Biochemist: Our target is a HEAT repeat domain-containing protein from Chryseobacterium, possibly just one domain of it: MEYKNYNYKNKSEVIKMLENNQNVIEVIIGAINGIDDQKWLEEICIEYILDEDFGIARTAIYGIGDIARIYNNLMNKKIIQDRFNQVKNEKLKFVIQEVNEDLDIFLK

The starting binder is a nanobody: QLQLVESGGGLVQAGGSMRLSCAASGTFSKYIMGWHRQAPGKQRELVAKIFIDSAEYDDSVKGRFTISRDNTKNTVYLQMNSLKVEDTAVYYCAAAKTSGNEWSYWGQGTQVTVSS

Where does it sit?

Structural biologist: On a mostly helical surface, where the target's hydrophobic I15, L18 and I44 lie among acidic E19, E43 and E47. Numbering is sequential along each chain, without an antibody scheme. All structures and outcomes here are computed rather than measured, so real binding may differ.

Biochemist: We'll compare each variant with the baseline, the best design so far. S29W/F51K changes CDR1's S29, against target E47, and CDR2's F51, against target I15, L18 and E19. Does it compromise binding?

Structural biologist: Yes, severely, by prediction. No reliable pose emerges. Lysine may suit that hydrophobic patch poorly, or tryptophan may crowd the loop.

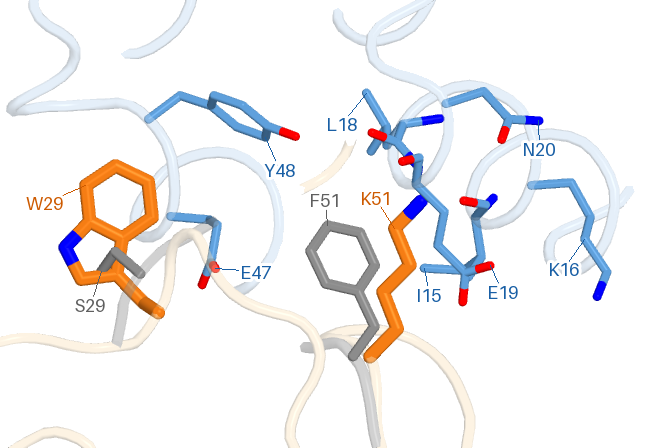
S29W/F51K overlaid on the baseline pose near target I15, L18, E19 and E47, with old side chains gray, new ones orange and target residues blue. These views use one predicted model apiece and draw its polar contacts as dashes; the discussion ignores those that don't recur across predictions.

Biochemist: F28R/F51Y replaces that same F51 and CDR1's F28, which grazes target E47. Does it weaken or strengthen binding?

Structural biologist: It weakens predicted binding. The tyrosine hydrogen-bonds to target Y48 but loses I15, while the arginine approaches target R83. Binder K30 also loses its backbone hydrogen bond to target E47. Lost packing and charge repulsion could both contribute.

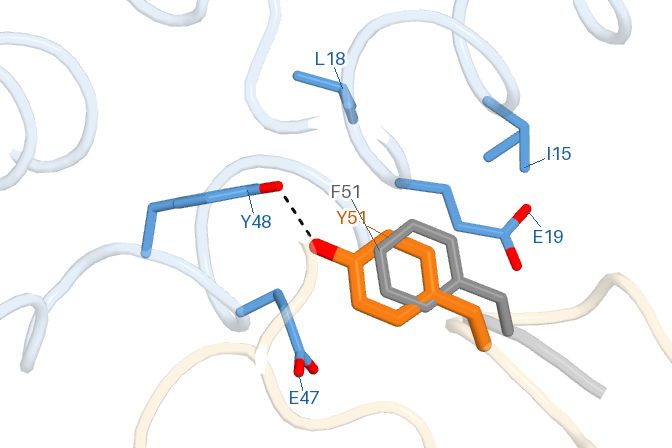
F51Y with target I15, L18, E19, E47 and Y48.

Biochemist: Binder I32 rests against target E19, and binder D53 hydrogen-bonds to target W40, near E43. Does I32V/D53L leave binding unchanged?

Structural biologist: No, predicted binding goes down, and the placement becomes uncertain. Valine shortens the reach and leucine's side chain cannot hydrogen-bond, which may outweigh removing a charge near target E43.

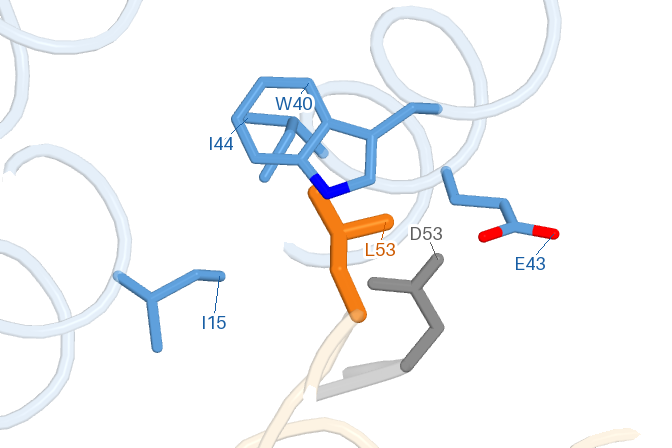
D53L overlaid on the baseline pose near target I15, W40, E43 and I44.

Biochemist: In CDR2, I52 nestles among target I15, E43, I44 and E47, and S54 touches target I15. Is I52T/S54A an upgrade?

Structural biologist: No, a large predicted downgrade, without a dependable pose. Smaller, polar threonine probably fills that space poorly, though the alanine may share responsibility.

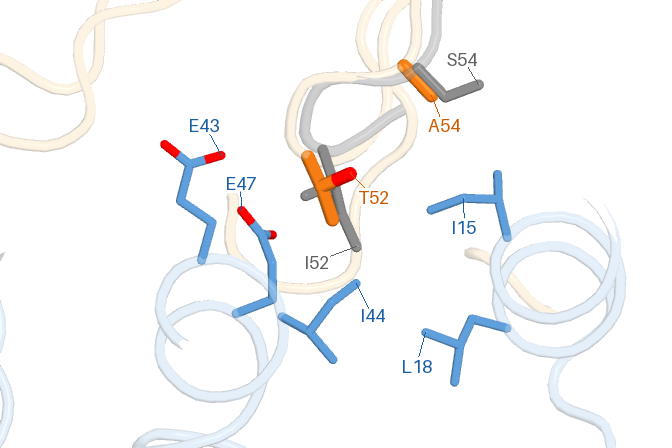
I52T/S54A with target I15, L18, E43, I44 and E47.

Biochemist: F51M/S54F changes two binder residues that meet target I15. Does it compromise binding?

Structural biologist: Yes, predicted binding falls sharply, and no clear arrangement emerges. Flexible methionine may not replace a flat ring's packing, and phenylalanine may be too large at binder position 54.

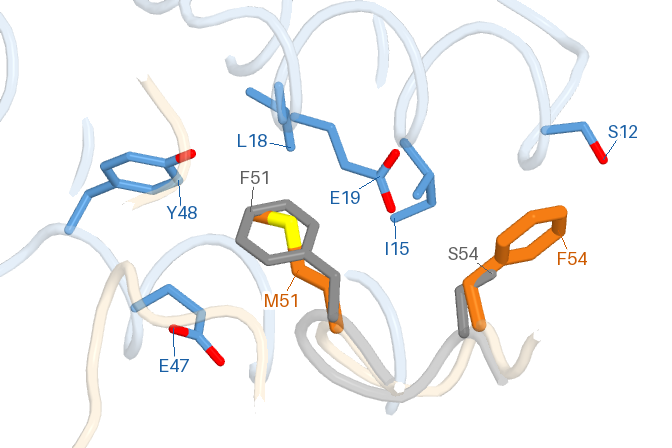
F51M/S54F with target S12, I15, L18 and E19.

Biochemist: Does F28L, at the binder residue brushing target E47, weaken or strengthen binding?

Structural biologist: Neither; predicted binding is about steady, so the baseline stays. Leucine also only brushes E47, suggesting that the ring adds little.

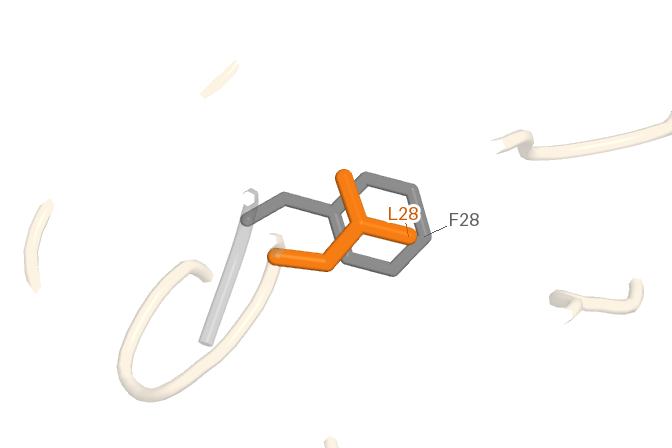
F28L, with no target residue close enough to draw.

Biochemist: D53S/S99G changes the binder's aspartate beside target W40 and E43, plus CDR3's S99, whose backbone hydrogen-bonds to target E19's backbone. Does it leave binding unchanged?

Structural biologist: No, predicted binding goes up greatly, making this the baseline. Binder S53 hydrogen-bonds to target E43, and G99 keeps the backbone bond, although binder I52 loses target I15. Replacing repulsion between acids with a hydrogen bond plausibly helps, and glycine may ease the loop's fit. Their contributions aren't separated.

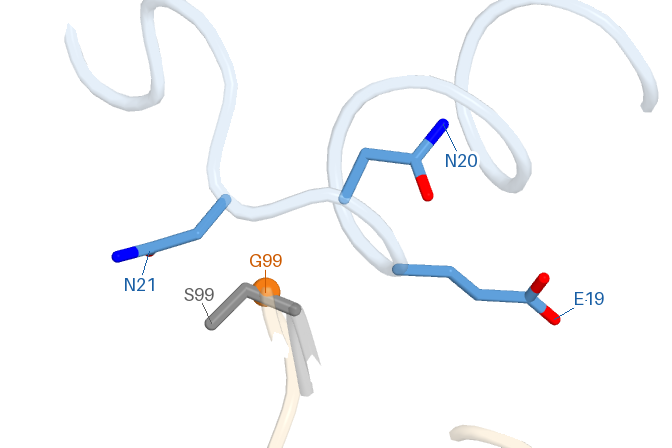
S99G with target E19, N20 and N21.

Biochemist: Binder S54 lies against target I15. Is S54V an upgrade?

Structural biologist: No, a predicted downgrade. Valine still touches target I15, and binder I52 regains it, so the contacts don't explain the loss.

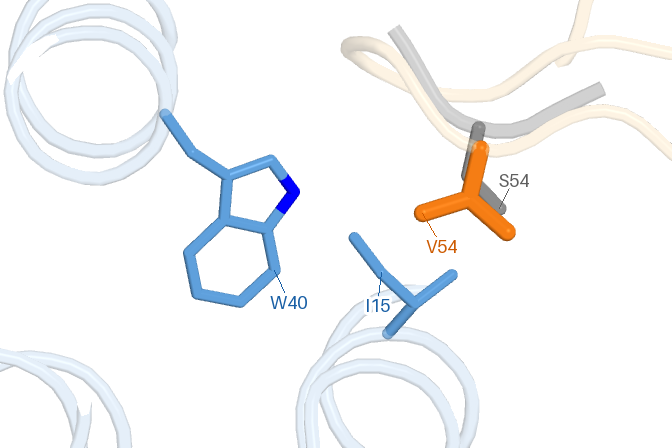
S54V with target I15 and W40.

Biochemist: F28L/K30G pairs that peripheral leucine with a substitution at binder K30, which touches target Y48, forms a salt bridge with D51 and has a backbone hydrogen bond to E47. Does it compromise binding?

Structural biologist: No, it's a predicted improvement, and both substitutions carry forward. Glycine keeps only the backbone bond, and leucine still skims target E47. Since F28L was neutral earlier, glycine's backbone freedom may matter more than the salt bridge, but K30G isn't assessed alone.

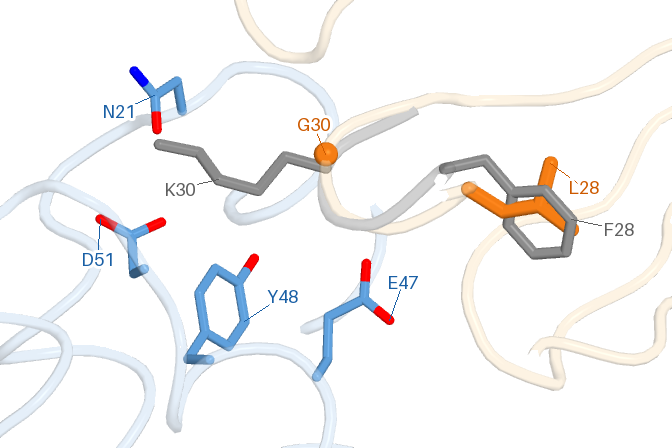
F28L/K30G with target N21, E47, Y48 and D51.

Biochemist: CDR1's Y31 makes no consistent target contact. Does Y31E weaken or strengthen binding?

Structural biologist: It strengthens predicted binding and joins the baseline. Binder E31 makes a backbone hydrogen bond to target E47, despite their like charges. Binder T27 now reaches target L50, R83 and Q86, while binder K49 loses a salt bridge to target E19. The benefit probably comes from how CDR1 settles.

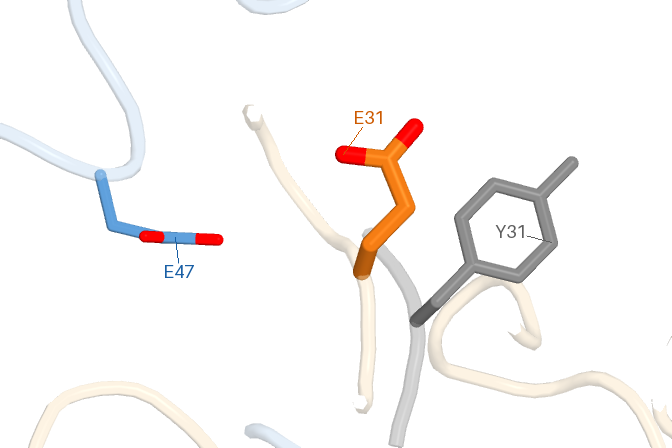
Y31E with target E47.

Biochemist: Binder I52 now lies against target E43, I44 and E47. Does I52P leave binding unchanged?

Structural biologist: No, predicted binding drops steeply, with no trustworthy pose. Proline removes the branched side chain and constrains the backbone, so both packing and loop shape may suffer.

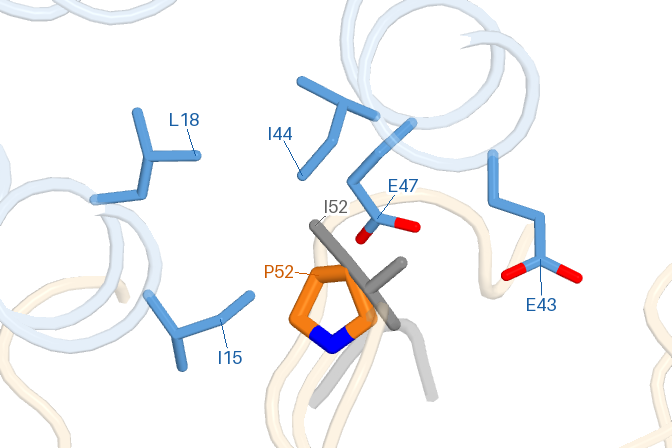
I52P overlaid on the baseline pose near target E43, I44 and E47.

Biochemist: Binder T27 touches target L50 and R83 and hydrogen-bonds to Q86, while binder L28 has a backbone bond to target R83. Is T27V/L28R an upgrade?

Structural biologist: No, a predicted downgrade. Valine makes no lasting contact, and arginine merely grazes target E47, while binder S29 picks up target Y48 and D51. Losing threonine's hydroxyl, or adding positive charge near target R83, may dislodge this end of CDR1.

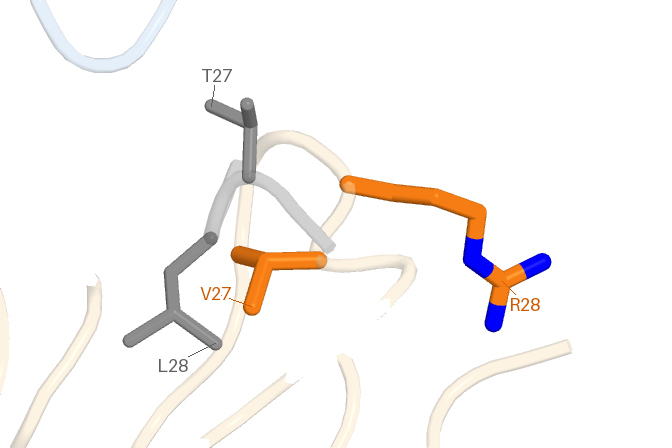
T27V/L28R with the old binder overlaid on the new pose and no target residue close enough to draw.

Biochemist: Binder I32 leans on target E19. Does I32R compromise binding?

Structural biologist: Yes, in the prediction it does. Arginine touches E19 without forming a salt bridge, and the binder's framework T72 loses target I79. Perhaps the new charge sheds water without enough compensation.

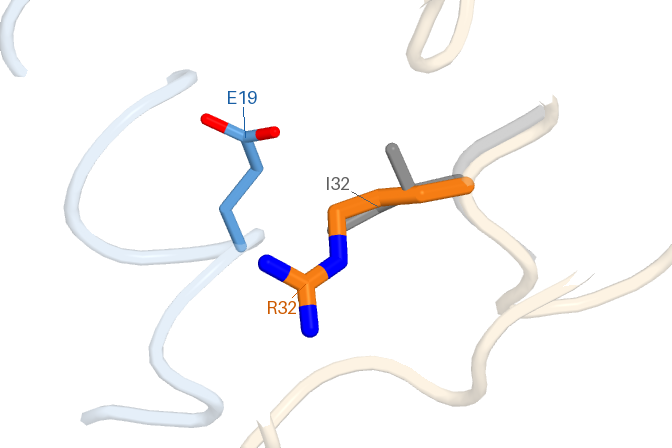
I32R with target E19.

Biochemist: Binder G99 pairs backbones with target E19. Does G99A weaken or strengthen binding?

Structural biologist: It weakens modelled binding. Alanine keeps that bond and adds packing against E19, but binder T27 and L28 lose their hydrogen bonds to target Q86 and R83. The extra methyl may shift the nanobody at CDR1's expense.

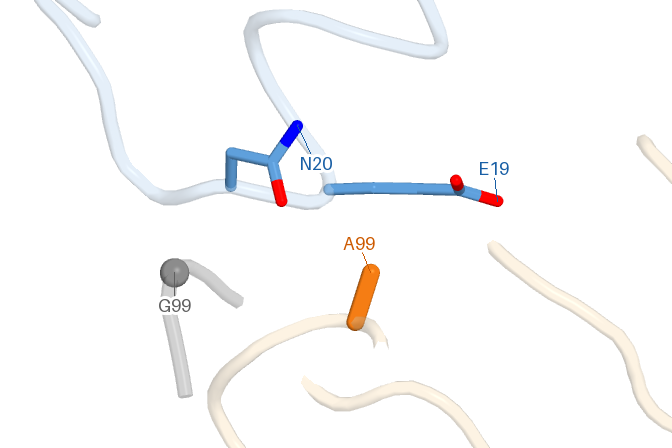
G99A near target E19 and N20, with the old binder overlaid on the new pose.

Biochemist: K49G/G99Q changes that glycine and CDR2's K49, which scarcely meets target E19. Does it leave binding unchanged?

Structural biologist: No, expected binding goes far down, and the pose is unresolved. Glutamine may crowd the backbone contact, while glycine may loosen the base of CDR2.

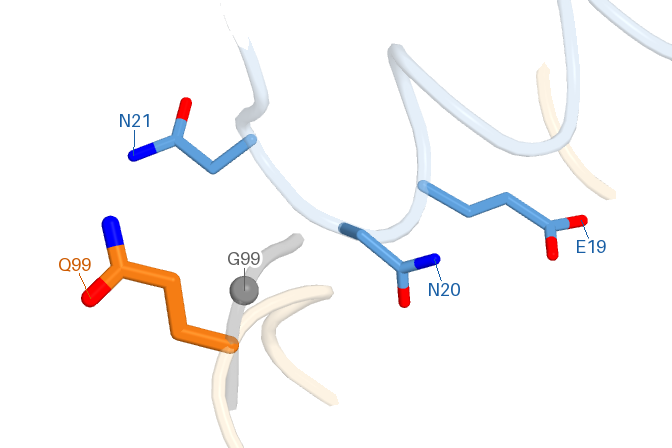
G99Q overlaid on the baseline pose near target E19, N20 and N21.

Biochemist: Binder G30 has its backbone bond to target E47, and binder F51 covers target I15, L18, E19 and E47. Is G30A/F51R an upgrade?

Structural biologist: No, a major predicted downgrade, with no convincing placement. Arginine probably suits the hydrophobic patch poorly despite the nearby acids, and alanine may restrict CDR1.

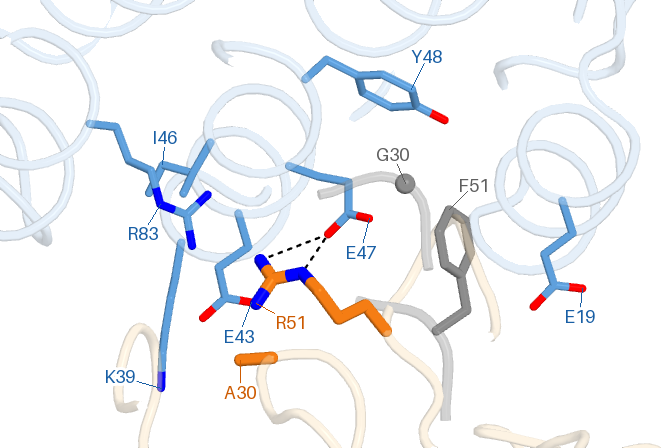
G30A/F51R with target E19, E43, E47, Y48 and R83.

Biochemist: Which design is best overall?

Structural biologist: The one carrying F28L/K30G/Y31E/D53S/S99G, with a confidently modelled interface and far better predicted binding than the start: QLQLVESGGGLVQAGGSMRLSCAASGTLSGEIMGWHRQAPGKQRELVAKIFISSAEYDDSVKGRFTISRDNTKNTVYLQMNSLKVEDTAVYYCAAAKTGGNEWSYWGQGTQVTVSS

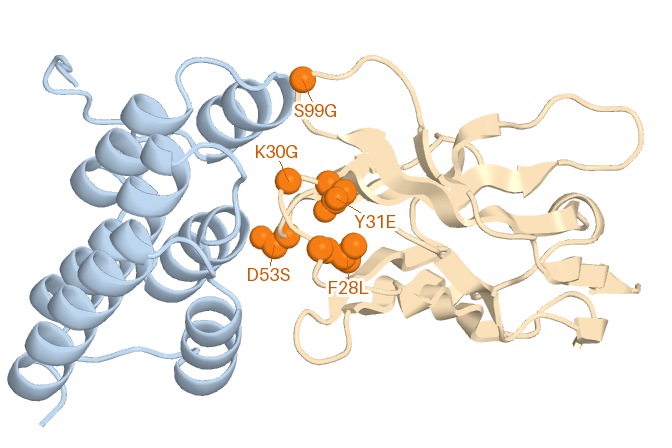
The final complex, with the target pale blue, the binder pale orange and side chains that differ from the start as orange spheres.

Biochemist: What does this target want from a binder?

Structural biologist: The predictions favor a hydrophobic center in CDR2: aromatic F51 over target I15 and L18, and branched I52 against target I44. Beside them, they favor serines at binder positions 53 and 54, meeting target E43 and I15.

In CDR1, they favor G30 and E31, making backbone bonds to target E47, and T27's hydroxyl reaching target Q86. The binder's framework R69 adds a salt bridge to E47. At target E19, they favor binder I32 for packing and glycine at 99 for a close backbone approach.

They argue against proline at binder position 52 and extra bulk at 54 or 99. Every variant replacing F51 also fares worse, though always alongside another substitution. And acidic as this site is, every variant introducing lysine or arginine lowers predicted binding.